The starting design is a 78-residue minibinder against a DUF3859 domain-containing protein from Spongiibacter.

Target sequence: MNKINAITSFSLYLTLLTGVVGTSHAQVGELNVVHKTGIVAGSRCAEVEFDDSYPAPRDECLSIEVAEETHQLKGELGANFGVEYALSGLEDRCYTLSHVLLHPDMITPKGEKRRYYQREQKIGACQGGGDRYADVYSWYIEEPWELVTGDWTFKVLLDGEELVSETITVE

Starting binder sequence: MKELLERARKYALRAAMRKDAPSEMVILLVFKLKDGRYLVVLIVKNGRPIKLRYQVVTEEEAEAYKAKYPDDVVDMEA

Folding the sequences together gives this model.
């Protein structure tokens, strides 16, 4: 019996059973997901001075992020709220990412009743992506008919698996 | 000029935050300036962050930009 080999294998099992590790090998193996929920705002990633007498292009980046973590807010025109998330540990393949929003009953100007919104997109290797993906899924209350109180649930699914589900109460 | 750039930034953020915004987004903003030149702002998003490229160009150069991004042009009031 090789005690060293048996002990090493057994120790890995014990570590996983104790649940200590952010070891991605056993429990989470495929993906790590982090997210924040709340009020969303834009900011600049870098400052750029612009000189309109100079023909060379200038580059700037903007970042969309949760600026204030909360699960409730007062409903008002211009409110922007939802989830910011980051995925890591993506395999070298294509994934279907779904953003789903379950919201209180809305009546459009044309009289249509709406209770959810959904879209899908491809991410990962098929889009030139690496092992990471990050985005924000939010709702910007732009029109008065969108201003409905109640529970708004933002979901992020990857290949049909729900990775994020967060509810914000709009009052 | 600073006002136009701020309008371009607000446009980019609003477009990216809309409920129907695609994860991959290209927008070419075109502002006609008083001196006959153009401010072009190319907005590109693939997840985060959003990239903006600003350039003051001639009318011929602005038309070249529009030809390169024909489905993504937004003519703005300067």
């Amino acid at each position: 019996m090789n005690k060293i080999n048996a002990i090493t294998s057994f120790s890995l099992y014990l570590t996983l059973l104790t649940g200590v590790v952010g070891t991605s090998h056993a429990q989470v193996g495929e993906l790590n997901v982090v997210h924040k929920t709340g009020i969303v705002a834009g900011s600049r990633c870098a400052e750029v001075e612009f000189d309109d007498s100079y023909p060379a292009p200038r580059d700037e980046c903007l970042s969309i992020e949760v600026a204030e973590e909360t699960h409730q807010l007062k409903g008002e025109l211009g409110a922007n709220f939802g989830v910011e998330y980051a995925l890591s540990g993506l395999e070298d393949r294509c994934y279907t990412l779904s953003h789903v929003l379950l919201h209180p009953d809305m009546i459009t100007p044309k009289g249509e009743k709406r209770r959810y919104y959904q879209r899908e997109q491809k991410i990962g290797a098929c889009q030139g992506g690496g092992d990471r993906y990050a985005d924000v899924y939010s709702w910007y209350i732009e029109e008065p008919w969108e201003l409905v109180t109640g529970d708004w649930t933002f979901k992020v699914l990857l290949d049909g698996e729900e990775l994020v589900s967060e509810t914000i109460t709009v009052e | 000029m600073k006002e136009l750039l701020e309008r371009a930034r607000k446009y980019a953020l609003r477009a990216a935050m809309r409920k129907d915004a695609p994860s991959e987004m290209v927008i070419l903003l075109v502002f006609k300036l008083k001196d006959g030149r153009y401010l072009v702002v190319l907005i590109v998003k693939n997840g985060r962050p959003i990239k903006l490229r600003y350039q003051v160009v001639t009318e011929e150069e602005a038309e070249a930009y529009k030809a390169k991004y024909p489905d993504d042009v937004v003519d703005m009031e300067a």

All structures and binding outcomes here are computed, and none has been checked by experiment.

The binder lays its third strand alongside a strand of the target, with backbone hydrogen bonds joining binder Ile50, Leu52 and Tyr54 to target Leu62, Glu60 and Arg58, respectively. Its first helix lies across target Phe50, Leu62 and Ile64. Around this center, binder Arg9, Lys19, Lys45, Arg48 and Arg53 form salt bridges with acidic target residues.

## Variant 1: Glu24Asn and Ile50Glu

Together, Glu24Asn and Ile50Glu seem to hurt predicted binding. Binder position 24, in the first strand, only grazes the target with either side chain. Position 50 keeps its backbone bond, but glutamate gives up isoleucine's contacts with target Leu62 and Ile64. A charge beside these nonpolar residues is the likelier cause, and neither substitution is kept.

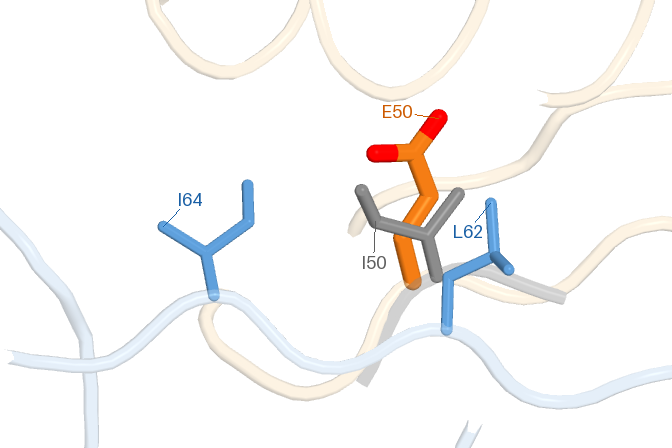
Ile50Glu beside target Leu62 and Ile64, with the old side chain in gray, the new one in orange and target residues in blue. Only one of the repeated predictions is pictured each time, with dashes for its possible hydrogen bonds; a bond that most other predictions lack is treated as absent in the text.

## Variant 2: Ala16Glu and Leu52Met

Relative to the starting design, Ala16Glu with Leu52Met sharply lowers predicted affinity. Binder Ala16, in the first helix, lies just within reach of target Ile64, while Leu52 rests against target Leu62. The variant has no reliable modelled placement, so its contacts cannot be read. Glutamate may fit poorly where the small alanine sits, but either substitution could be responsible.

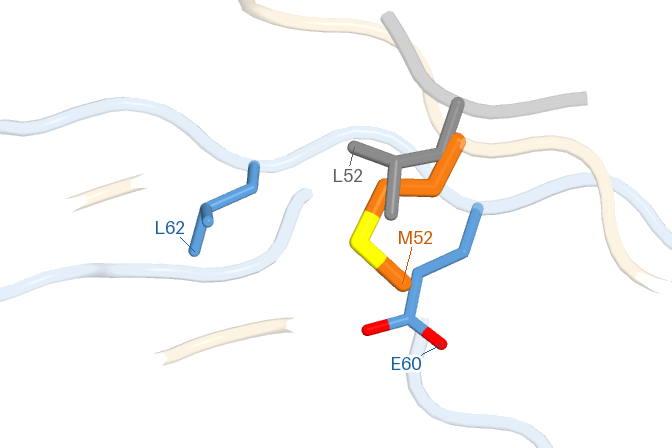
Leu52Met with target Glu60 and Leu62.

## Variant 3: Arg37Phe

For Arg37Phe, the call is that predicted binding is far down. Binder Arg37, in the second strand, donates a hydrogen bond to the backbone of target Asp52, which a phenyl ring cannot do. That loss may matter, as may an effect on the binder's fold, but the variant cannot be positioned with enough certainty to tell.

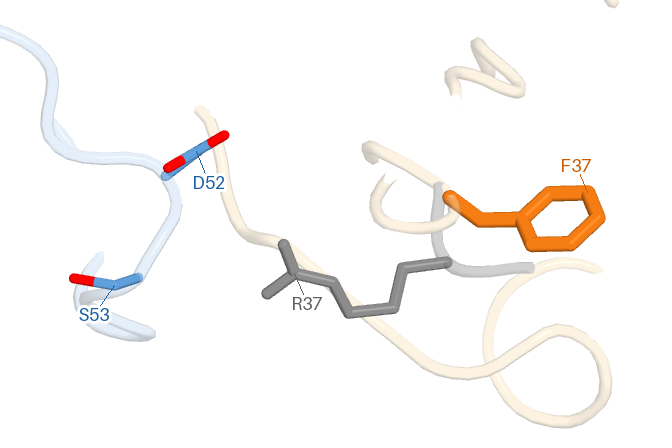
Arg37Phe near target Asp52 and Ser53, with the variant laid onto the earlier design's pose.

## Variant 4: Lys51Arg and Leu52Pro

In the presence of Lys51Arg and Leu52Pro, modelled binding appears diminished. Binder position 51 remains at the margin of the interface. Pro52 retains backbone bonding to target Glu60 and contact with target Leu62, although binder Leu13 loses touch with target Ile64. Proline lacks an amide hydrogen and generally suits strands poorly, so it may strain this one.

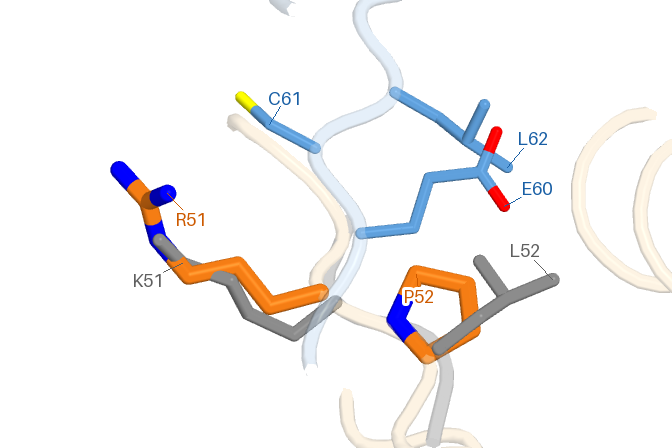
Leu52Pro and Lys51Arg with target Glu60, Cys61 and Leu62.

## Variant 5: Pro49Glu

Pro49Glu seems to help predicted binding. At the start of the binder's third strand, both proline and glutamate only brush target Cys61 and Leu62. The gain appears next door: binder Arg48 adds backbone bonding to target Ile64 and settles against target Ile64 and Val136, while binder Leu13 loses its contact with that isoleucine. Removing the proline ring plausibly frees the backbone to pair more fully. This becomes the best design so far.

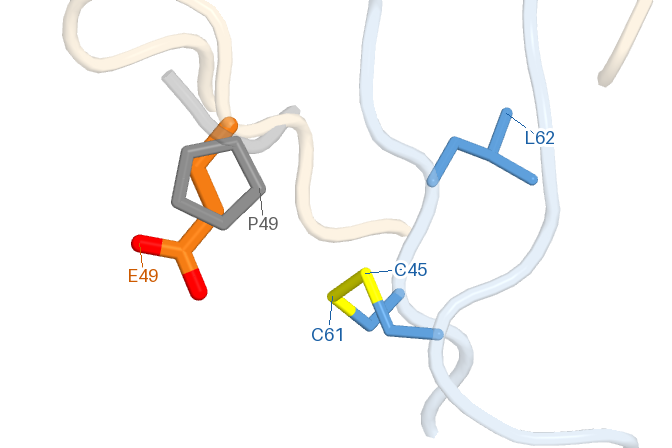
Pro49Glu with target Cys45, Cys61 and Leu62.

## Variant 6: Leu5Met

With the best design so far as the baseline, Leu5Met leaves predicted affinity about level. In the binder's first helix, methionine covers target Phe50 as leucine does and also reaches target Val48. Either nonpolar side chain apparently serves, and Leu5 stays for now.

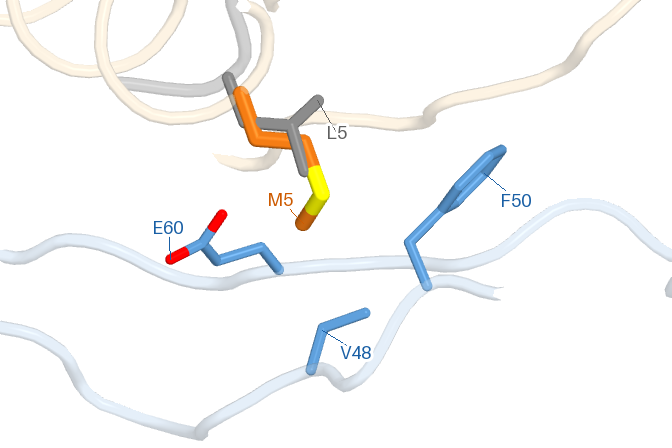
Leu5Met with target Val48, Phe50 and Glu60.

## Variant 7: Leu39Arg and Ile50Lys

The call for Leu39Arg with Ile50Lys is that predicted binding is steeply down. Binder Leu39, in the second strand, touches target Phe50, and Ile50 touches target Leu62 and Ile64. Both substitutions bring a positive charge to a nonpolar surface, where shedding water is costly. No trustworthy complex emerges, and this variant cannot separate their effects.

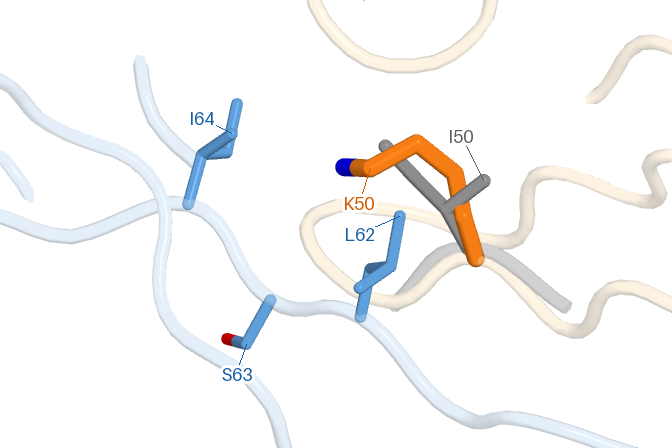
Ile50Lys with target Leu62, Ser63 and Ile64.

## Variant 8: Asp20Glu

With Asp20Glu present, modelled binding appears unaffected. Binder Asp20, in the loop after the first helix, makes a backbone hydrogen bond to target Arg119, whereas glutamate only skims target Tyr117 and Arg119. The charge is conserved and the bond seems dispensable. Asp20 stays.

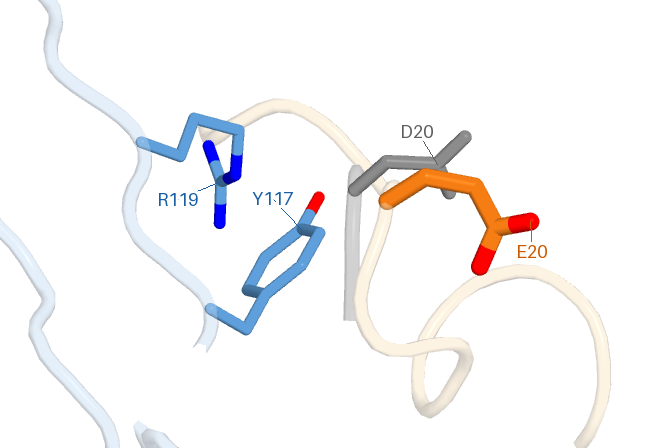
Asp20Glu with target Tyr117 and Arg119.

## Variant 9: Leu5Met and Glu24Ile

Leu5Met combined with Glu24Ile seems to improve predicted binding. Binder Met5 touches target Phe50 and Arg58, and Ile24 makes firm contact with target Gln127, which glutamate hardly reaches. Since Leu5Met alone is neutral on the same background, Glu24Ile probably supplies the gain, though the pair may cooperate. Isoleucine favors strands and offers a nonpolar surface to the glutamine's methylene groups. Both substitutions are carried forward.

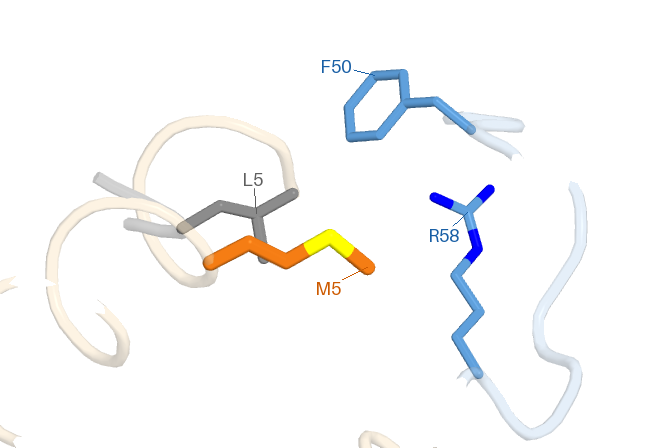
Leu5Met with target Phe50 and Arg58.

## Variant 10: Ile50Asp and Leu52Ala

Against the best design so far, Ile50Asp with Leu52Ala greatly lowers predicted affinity. The backbone bonds at both positions survive, but binder Asp50 no longer reaches target Ile64, and Ala52 is too short for target Leu62. Binder Leu13 also leaves target Leu62. Strand pairing seems insufficient without nonpolar side chains covering it.

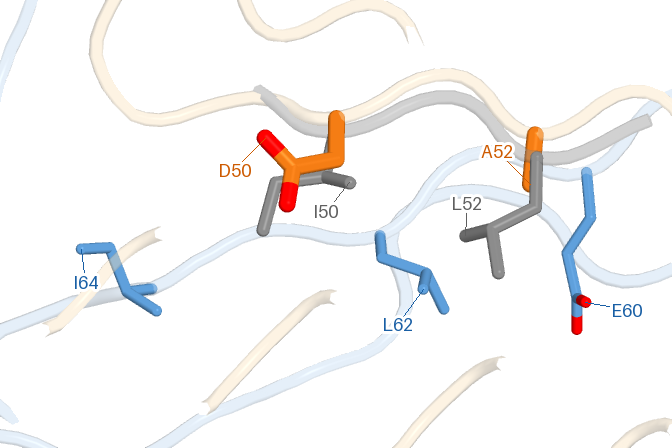
Ile50Asp and Leu52Ala with target Glu60, Leu62 and Ile64.

## Variant 11: Lys2Gln and Ala16Glu

For Lys2Gln with Ala16Glu, the call is that predicted binding is far down. Binder position 2 has no lasting target contact either way. Glu16, however, sits near the like charge of target Asp135, and binder Leu13 and Met17 lose contact with target Leu62 and Ile64, respectively. Repulsion may be shifting the helix. Ala16Glu is the main suspect, as it also appears in variant 2, although it is never tested alone.

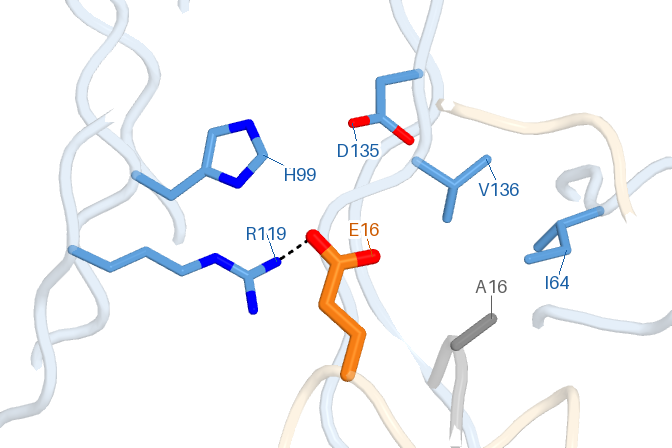
Ala16Glu with target Ile64, His99, Arg119, Asp135 and Val136.

## Variant 12: Asp20Asn and Arg53Lys

In the presence of Asp20Asn and Arg53Lys, modelled binding appears unchanged. Binder position 20 stays peripheral. In the third strand, Lys53 touches target Asp59 without arginine's salt bridge, and binder Tyr54 loses its backbone bond to target Arg58. A new salt bridge from binder Lys19 to target Glu142 may compensate. Neither substitution is adopted.

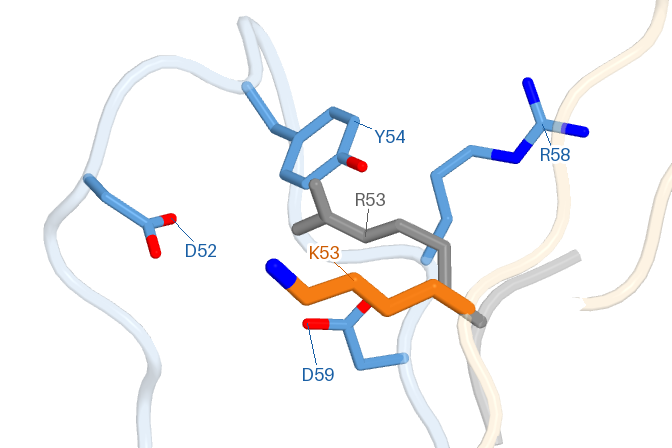
Arg53Lys with target Asp52, Tyr54, Arg58 and Asp59.

## Variant 13: Met1Arg and Lys2Ala

Met1Arg and Lys2Ala together seem not to matter for predicted binding. Binder Met1 only grazes target Asp52 in the best design so far, and neither new residue engages the target steadily. This end of the chain appears tolerant, and it is left as it is.

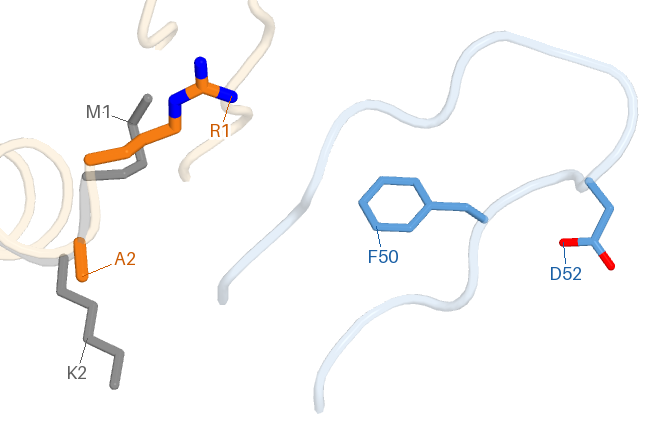
Met1Arg and Lys2Ala with target Phe50 and Asp52.

## Variant 14: Ile50Lys

Compared with the best design so far, Ile50Lys lowers predicted affinity by a wide margin. The backbone bond persists, but the side-chain contacts with target Leu62 and Ile64 vanish. Binder Met17 also leaves target Ile64, and binder Arg18 loses a salt bridge to target Glu142. This single substitution suffices for a large loss. With the glutamate and aspartate variants, it suggests that the site rejects either charge.

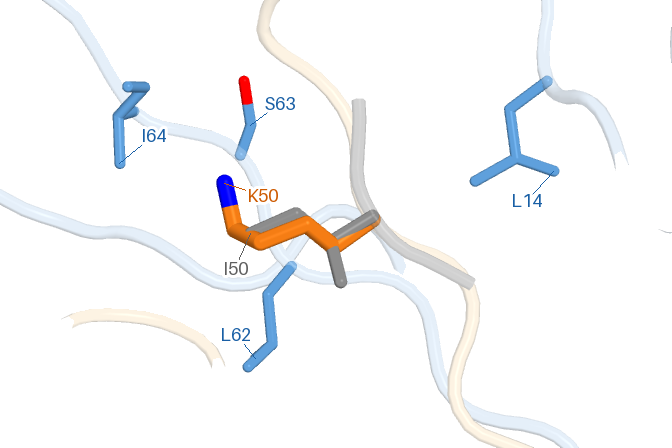
Ile50Lys with target Leu14, Leu62, Ser63 and Ile64.

## Variant 15: Pro22Arg and Lys45Arg

The call for Pro22Arg with Lys45Arg is that predicted binding is up. Binder Lys45, in the second strand, has by now drifted to marginal contact with target Asp135, and arginine restores the salt bridge. Binder Ser23 gains a hydrogen bond to the same aspartate. Arg22, in a binder loop, lies near the like charge of target Arg119, so the contacts point to Lys45Arg as the source of the gain without proving it. Both substitutions are carried forward.

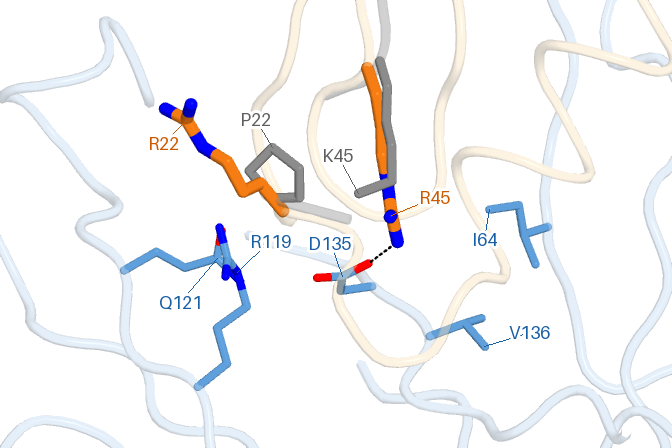
Pro22Arg and Lys45Arg with target Ile64, Arg119, Gln121, Asp135 and Val136.

## Variant 16: Arg48Leu

With Arg48Leu present, modelled binding appears greatly diminished. Binder Arg48, in the loop before the third strand, forms salt bridges with target Glu65 and Glu84 and hydrogen bonds with target Ser63, Ile64, Ala134 and Asp135. Leucine keeps backbone bonding to target Ile64 and nestles against target Ala134, Asp135 and Val136, but the remaining polar network is lost. Nonpolar contact seems a poor replacement at this acidic site.

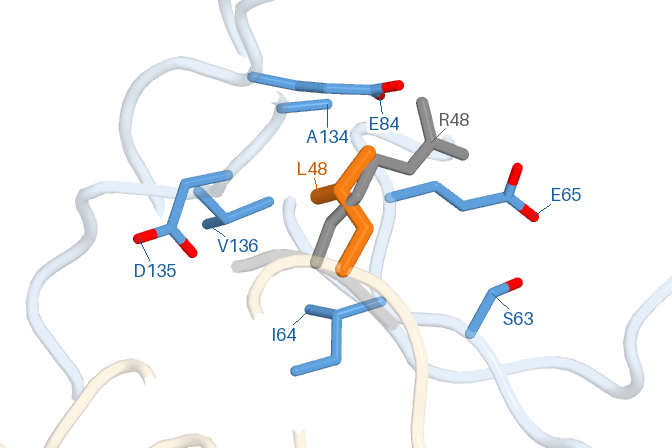
Arg48Leu with target Ser63, Ile64, Glu65, Glu84, Ala134, Asp135 and Val136.

## Variant 17: Gly47Ser and Lys51Tyr

Gly47Ser with Lys51Tyr seems to weaken predicted binding. Both add contacts: binder Ser47 hydrogen-bonds to the backbone of target Ala134, and Tyr51 leans on target Cys61. However, binder Ser23, Ile24 and Arg48 lose interactions with target Gln121, Gln127 and Ser63, respectively. The loop may need glycine's flexibility, but the contacts do not settle which substitution is responsible.

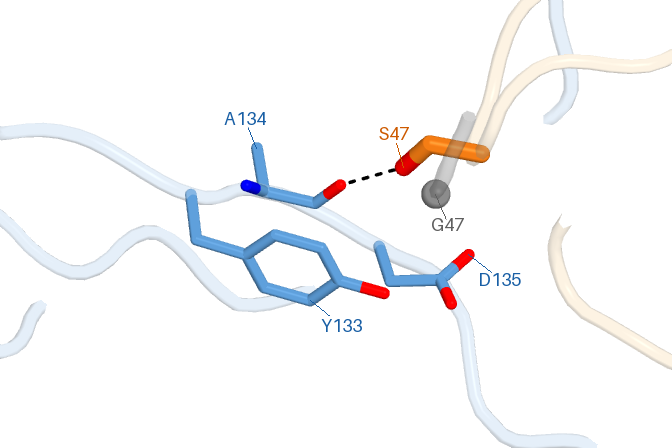
Gly47Ser with target Tyr133, Ala134 and Asp135.

## Variant 18: Arg45Met

Taking the best design so far as the baseline, Arg45Met sharply lowers predicted affinity. Methionine is long but uncharged, so the salt bridge to target Asp135 disappears and binder position 45 loses steady contact altogether. New contacts from the binder's first helix do not make up the difference, which suggests that the positive charge here matters.

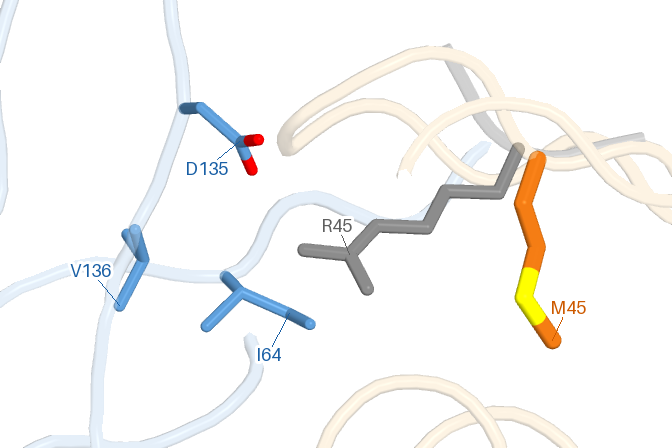
Arg45Met with target Ile64, Asp135 and Val136.

## The final design

The best design overall is variant 15, which carries Leu5Met, Pro22Arg, Glu24Ile, Lys45Arg and Pro49Glu. Its interface is modelled with confidence, and its predicted binding is far better than that of the starting design.

Final binder sequence: MKELMERARKYALRAAMRKDARSIMVILLVFKLKDGRYLVVLIVRNGREIKLRYQVVTEEEAEAYKAKYPDDVVDMEA

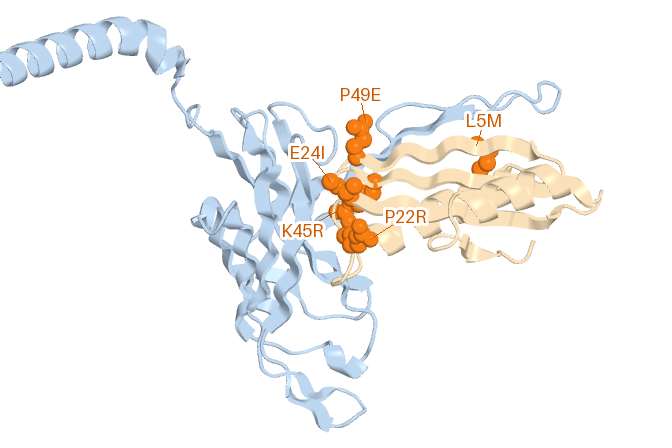
The whole final complex, with the target in pale blue, the binder in pale orange and side chains that differ from the start as orange spheres.

The predictions favor a binder that pairs a strand with the target's Arg58 to Ile64 stretch and covers target Leu62 and Ile64 with nonpolar side chains, here binder Leu13, Ile50 and Leu52. They favor arginine at binder positions 45 and 48, facing target Asp135, Glu65 and Glu84, and retention of binder Arg37. Leucine or methionine at binder position 5 suits target Phe50, and isoleucine at position 24 probably suits target Gln127. Glutamate is preferred to proline at binder position 49, while positions 1, 2 and 20 tolerate the changes tried.

The predictions most clearly disfavor a charge at binder position 50 and nonpolar replacements for the arginines at 37, 45 and 48. On evidence from paired substitutions only, they also argue against glutamate at binder position 16 and proline or alanine at position 52.